Side-chain substitutions in a minibinder against a NIL domain-containing protein

The target is a NIL domain-containing protein from Cyanophyceae.

Target sequence: MTNNNSLTKRIRLRIPKDYHQEPVISRLVSEYGVTVNITAAILGANAVGDGWFDLELQGTDTQIQSALSYLDELSLQVWDDTNQGNW

Starting binder sequence: ENEELNELMESAIVILKVLSTVENYESESLEKVIKYAEEFKKTRSKKVAKEVIKNLEKLIEELKKEEKFSLVVDVLEAILFSIKKILKKL

In silico complex, binder last:
Amino acid sequence: MTNNNSLTKRIRLRIPKDYHQEPVISRLVSEYGVTVNITAAILGANAVGDGWFDLELQGTDTQIQSALSYLDELSLQVWDDTNQGNW
Amino acid sequence: ENEELNELMESAIVILKVLSTVENYESESLEKVIKYAEEFKKTRSKKVAKEVIKNLEKLIEELKKEEKFSLVVDVLEAILFSIKKILKKL
């Protein structure tokens, strides 16, 4: 774009251990067109525990907002760094 | 920057090192993905990126045999898709 066509949004996402009905991360890429970069990850002690991911979503504002709405529709816990670092 | 591919290689390294440490998962495919992803960061070679894809596909097939890795598989497939998408453009 100009930068307004490709933005970066940083979030932390928790995917519960019992949540395996849907490939959430893959769908963000394939259905919502964002690029997902993994900057950090924490897996439960037996790989059966919750997954915590620090993600960078890259895409247009519309793509990112649609991706965030999708996560909200799934009732997944999402933390948004935009609220913390703004001055 | 053309560094989108570099960032995806780093994403692969991050998740695989976590998988290796947390699960003590050992696999030739895992080691090769990390090796070639790190080599890509130094060389920016398209040939090296194709080695990452090849070994990542093998690793994903291995991990799919166990349901407990479904979350890791999800993440790795997202990375694989994005790498392939970018390489198609090059």

All structures and binding effects described here are computed, not measured.

Step 1. With S11M installed, the binder is predicted to be far inferior to the starting design. Binder S11, on helix 1, rests against target I38 and hydrogen bonds to its backbone. Methionine lacks the hydroxyl and probably needs more room than this spot offers, and the variant cannot be placed reliably on the target. The starting design remains the current lead.

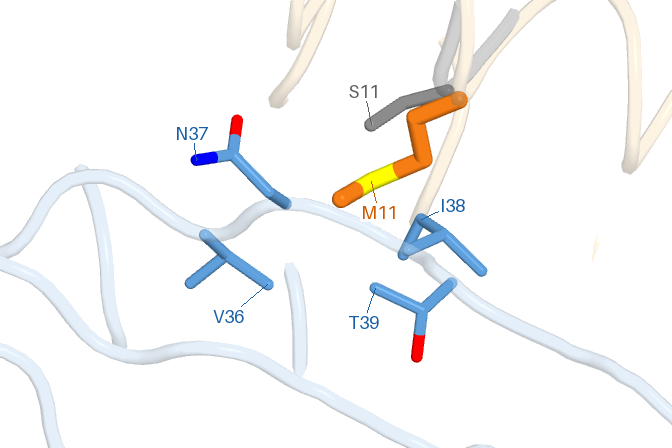
S11M laid onto the earlier design's pose near target V36 to T39, with the old side chain gray, the new one orange and the target's residues blue. In every panel, a dashed line is a polar contact in that particular model; the text follows the consensus of the predictions, so the two can differ.

Step 2. Under D74A/F81V, predicted binding to the target is severely impaired. On helix 4 of the current lead, D74 hydrogen bonds to the backbone of target V24, I25 and S26, while F81 covers target V29 and S30. Alanine cannot make those side-chain bonds and valine offers less surface, so either could explain why no convincing complex emerges.

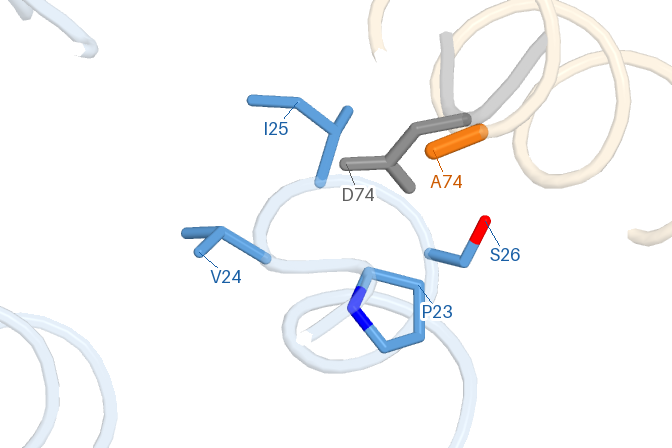
D74A laid onto the earlier design's pose, beside target P23, V24, I25 and S26.

Step 3. A78I in the binder is expected to give much poorer binding than the current lead. Binder A78 sits against target I25 and V29. Those greasy neighbors might seem to welcome isoleucine, but the variant has no dependable binding position, which suggests the space is too tight for a branched side chain.

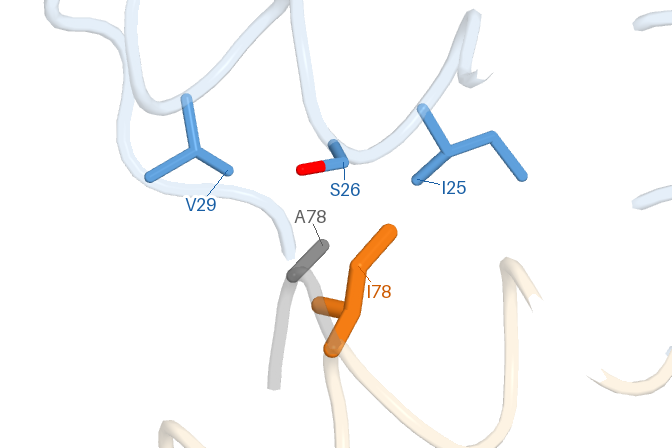
A78I beside target I25, S26 and V29.

Step 4. The predicted change in binding for S82Q is an increase. Binder S82, on helix 4, only grazes target V29. The longer glutamine lies against target V29, T35 and V36 and hydrogen bonds to the V36 backbone, so its reach and polar tip probably both help. This variant becomes the current lead.

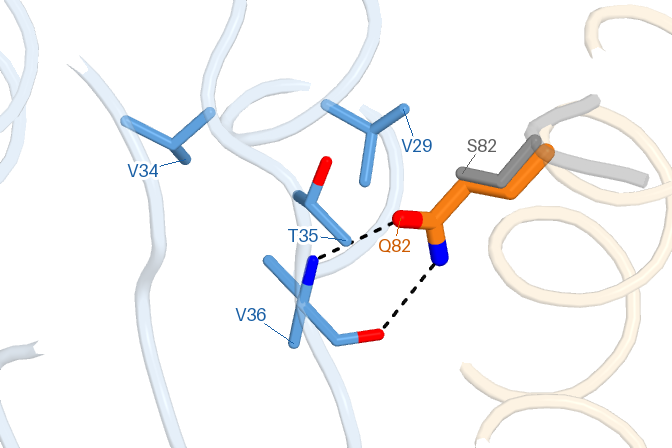
S82Q with target V29, V34, T35 and V36.

Step 5. With I15M/D74I installed, the design is modelled as a far inferior binder. In the current lead, binder I15 just brushes target A41 and F53, whereas D74 holds the start of a target helix. The variant's placement is uncertain. Losing aspartate's hydrogen bonds is the likelier cause, though the substitutions are not tested separately.

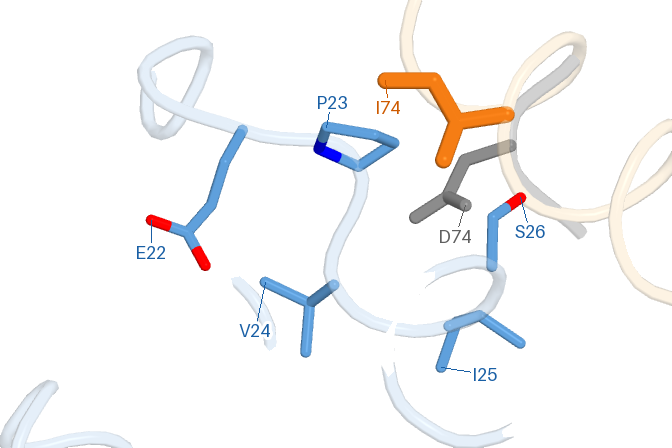
D74I laid onto the earlier design's pose, next to target E22 through S26.

Step 6. Binding under E23A/L71P is predicted to be impaired. Binder A23 gives up a hydrogen bond to the backbone of target N46 but nestles against N46 and A47, and P71 keeps leucine's partners, target I15 and F53. Binder K68 even gains a backbone bond to target N46, so the contacts do not readily explain the drop. Proline may unsettle helix 4.

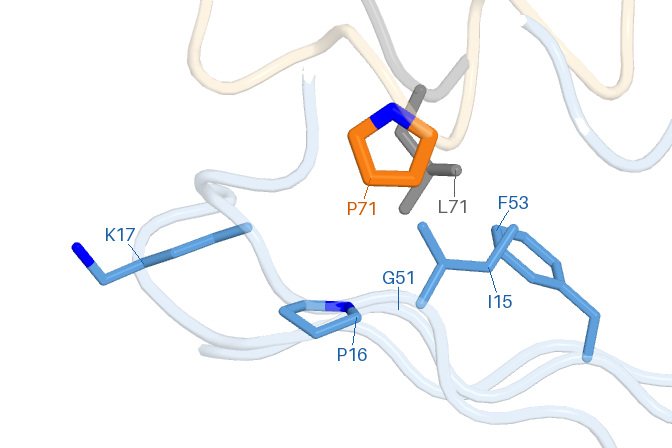
L71P among target I15, P16, K17, G51 and F53.

Step 7. S11L/I15Y/V22I likely makes a much poorer binder than the current lead, according to the prediction, and yields no trustworthy complex. Binder I15 and V22 make only light contact beforehand, the latter with target L43 to A45. All three substitutions add bulk to helix 1, and S11L also removes the hydroxyl that bonds to target I38, echoing step 1.

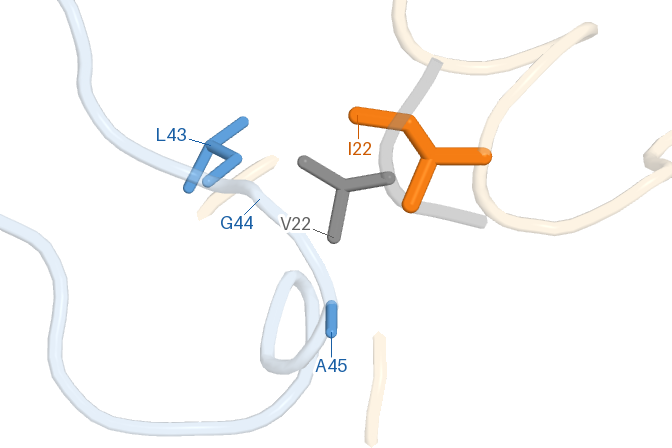
V22I near target L43, G44 and A45.

Step 8. For S11M/E23T, the computed change in binding is a large decrease. Both original side chains hydrogen bond to target backbone, S11 at I38 and E23 at N46, and the variant's contacts cannot be assigned with confidence. Since S11M is damaging alone in step 1, it may be enough to explain this result.

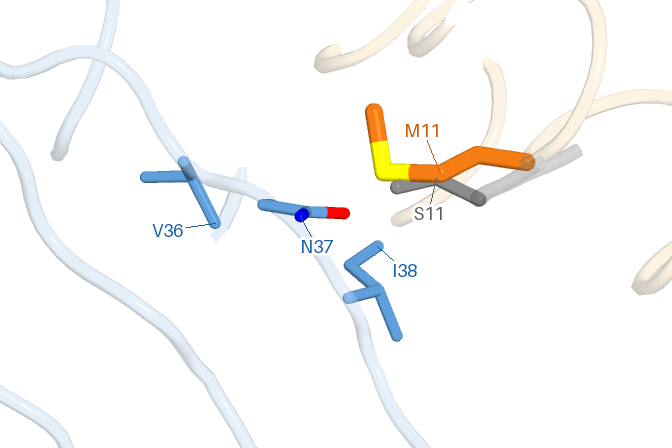
S11M facing target V36, N37 and I38.

Step 9. With E23F installed, the binder is predicted to be about equivalent to the current lead. The hydrogen bond to target N46 gives way to a ring lying against target L43, and binder I15 picks up target I38. Nonpolar contact may offset the lost bond. E23F is not carried forward.

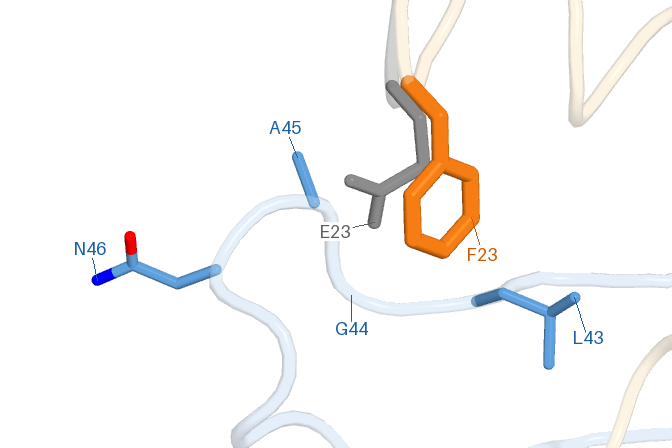
E23F alongside target L43 through N46.

Step 10. Under E7K/L8I/V14I, predicted binding is improved. Binder E7 hydrogen bonds to target N37 but sits near the like charge of target E56; K7 leans on N37 and forms a salt bridge with E56. Binder I14 meets target I38 and T39 where valine met A40, while position 8 stays marginal. Binder V18 loses target A41, and binder I79 loses target I38. The charge reversal and the new packing are both plausible contributors, but neither is isolated. All three substitutions join the current lead.

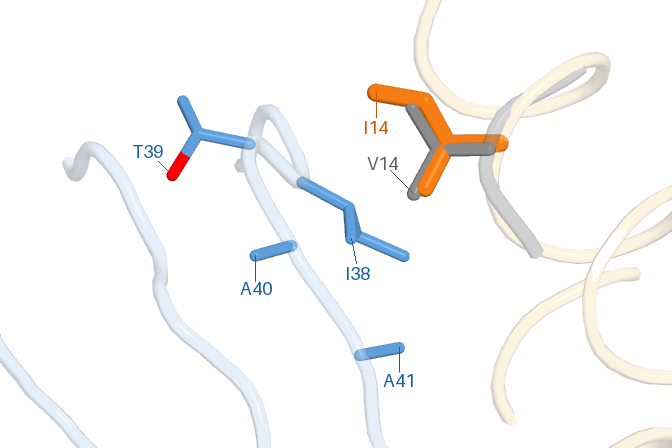
V14I beside target I38, T39, A40 and A41.

Step 11. E1S/E77L in the binder is expected to give better binding than the current lead. Direct contacts do not explain it: position 1 has no lasting contact with the target, and position 77 only skims target S26 before and after. Elsewhere, binder I14 gains target A40, and binder S70 and L71 engage target H20, while the backbone of D74 loses a bond to target S26. The effect may be indirect. Both substitutions are kept.

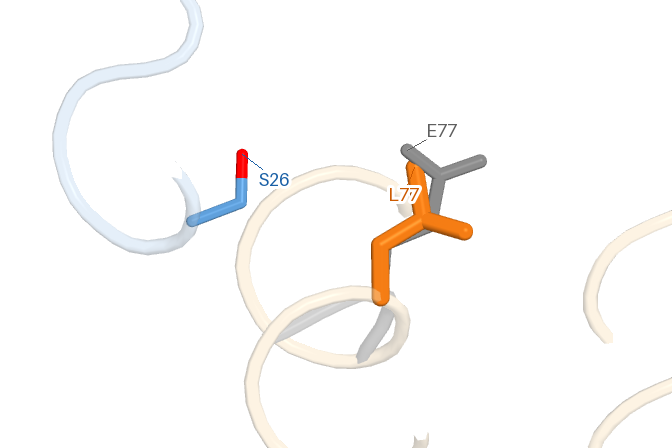
E77L next to target S26.

Step 12. The modelled change in binding for E67P/D74H is a decrease. Binder loop position 67 makes no stable contact in either form. H74 still touches target P23, but trades aspartate's bonds to target V24, I25 and S26 for one to the backbone of target H20. A carboxylate suits the exposed backbone NH groups at the start of a helix, and histidine seems a poor replacement.

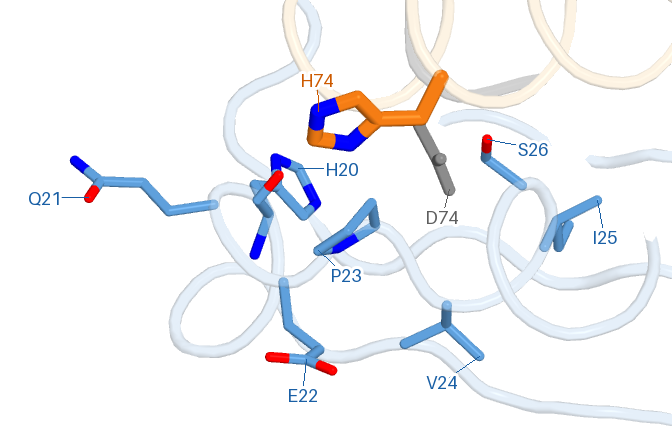
D74H with target H20 through S26.

Step 13. With V75G installed, the binder is predicted to prove inferior. Binder V75 fits against target I25 and F53, whereas glycine scarcely reaches I25 and I38. Binder S70 and L71 also let go of target H20, and I14 loses target I38. Glycine probably leaves a hollow in the hydrophobic interface and may loosen helix 4.

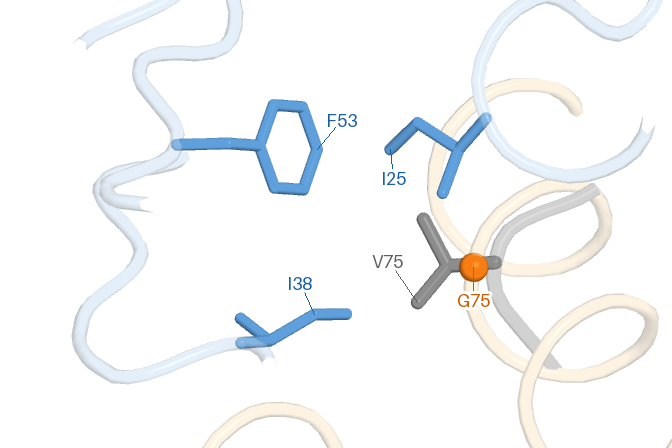
V75G among target I25, I38 and F53.

Step 14. Binding under S70T/L71F/D74H is computed to be strongly impaired. Binder F71 keeps target I15, H20 and F53 and adds L43 and G51. However, T70 loses serine's bond to the backbone of target H20, H74 again bonds there instead of at the target helix, and binder V75 parts from target I25. The ring's extra contact apparently cannot cover these losses.

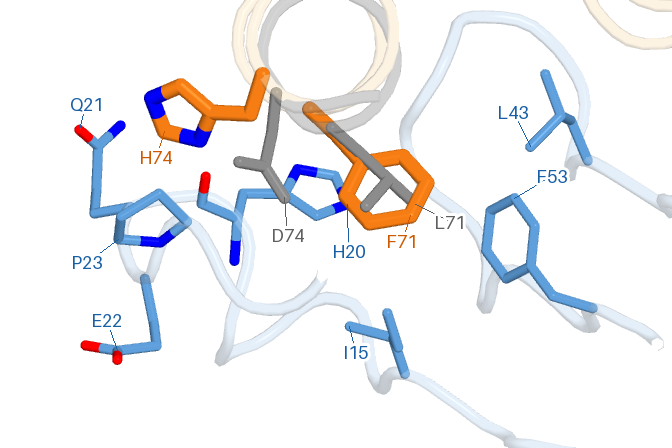
D74H and L71F with target I15, H20 to P23, L43 and F53.

Step 15. V18A/F69A/D74R gives, by prediction, a much poorer binder than the current lead. Binder A18 still meets target L43, but A69 loses the ring's contact with target A47. R74 lies along target Q21 and P23 and bonds to the H20 backbone, which binder S70 releases. A long, positive side chain seems ill suited to aspartate's role, though the two truncations may share the blame.

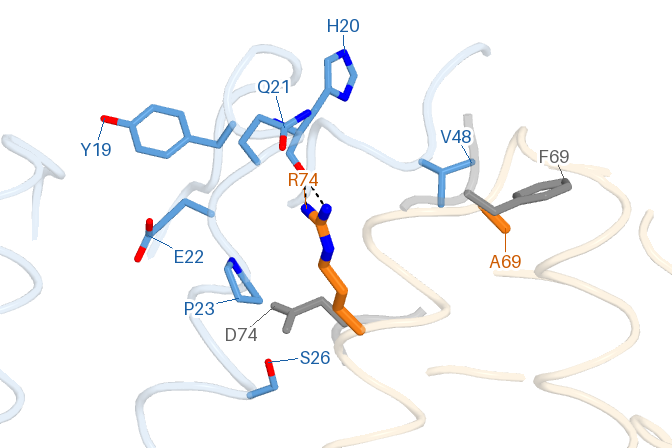
D74R and F69A with target Y19 to P23, S26 and V48.

Step 16. For L19V/Q82K, the predicted change in binding is a steep decrease, with no reliable bound arrangement. Binder L19 has only glancing contact with target L43, while Q82 lies against target V29 and T35 and bonds to the V36 backbone. Replacing that neutral amide with a charge is the more probable cause, but this pair cannot settle it.

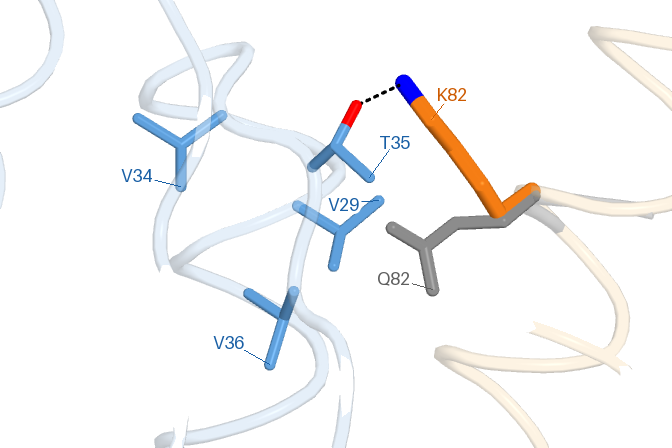
Q82K near target V29, V34, T35 and V36.

Step 17. With I14N/L19R/L71M installed, the binder is expected to prove far inferior. Binder N14 loses isoleucine's hold on target I38, T39 and A40, and R19 makes no lasting contact. Binder K7, S11 and V18 lose packing too. M71 keeps target I15 and F53, exchanging H20 for L43 and G51. The pattern suggests that the polar substitutions loosen helix 1 from the target strand.

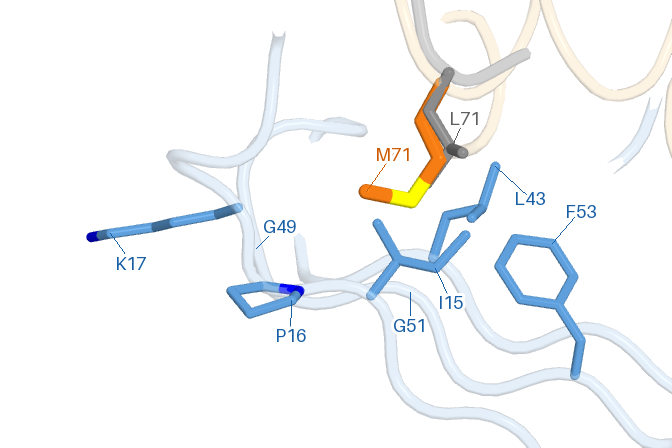
L71M surrounded by target I15 to K17, L43, G49, G51 and F53.

Step 18. Under S11H/S70N/D74W, modelled binding is severely impaired, and the variant finds no credible fit. Each original side chain hydrogen bonds to target backbone: S11 at I38, S70 at H20, and D74 at V24 through S26. Larger replacements probably disturb several of these close approaches at once.

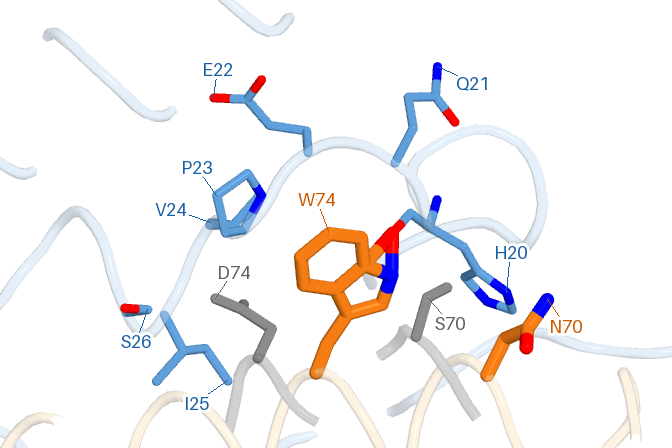
D74W and S70N beside target H20 through S26.

The best design overall is the lead from step 11, carrying E1S/E7K/L8I/V14I/E77L/S82Q. It is predicted to bind far better than the starting design, with a confidently modelled interface.

Final binder sequence: SNEELNKIMESAIIILKVLSTVENYESESLEKVIKYAEEFKKTRSKKVAKEVIKNLEKLIEELKKEEKFSLVVDVLLAILFQIKKILKKL

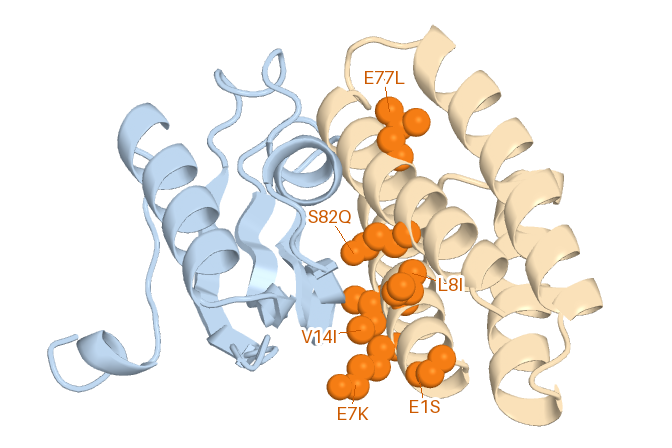
The whole final complex, with the target pale blue, the binder pale orange and the side chains that differ from the start as orange spheres.

The predictions favor a binder that hydrogen bonds to this target's backbone with side chains of fitting size. That means aspartate at binder position 74 for target V24 to S26, a small serine at 11 for target I38, and glutamine at 82 to reach target V36. Binder S70 adds a bond to target H20, while position 23 tolerates exchanging its bond for nonpolar contact.

Around these anchors, they favor hydrophobic packing: binder I14 and V18 along target I38 to L43, L71 and V75 against target F53, a small A78 by target I25, and F81 over target V29 and S30. Lysine at 7, near target E56, and leucine at 77 belong to favored combinations, though neither is tested alone. The predictions argue against bulk at binder positions 11 and 78, glycine at 75, and every tested design that replaces D74. Less certainly, because they arrive with other substitutions, a polar residue at 14, proline at 71 and lysine at 82 are also best avoided.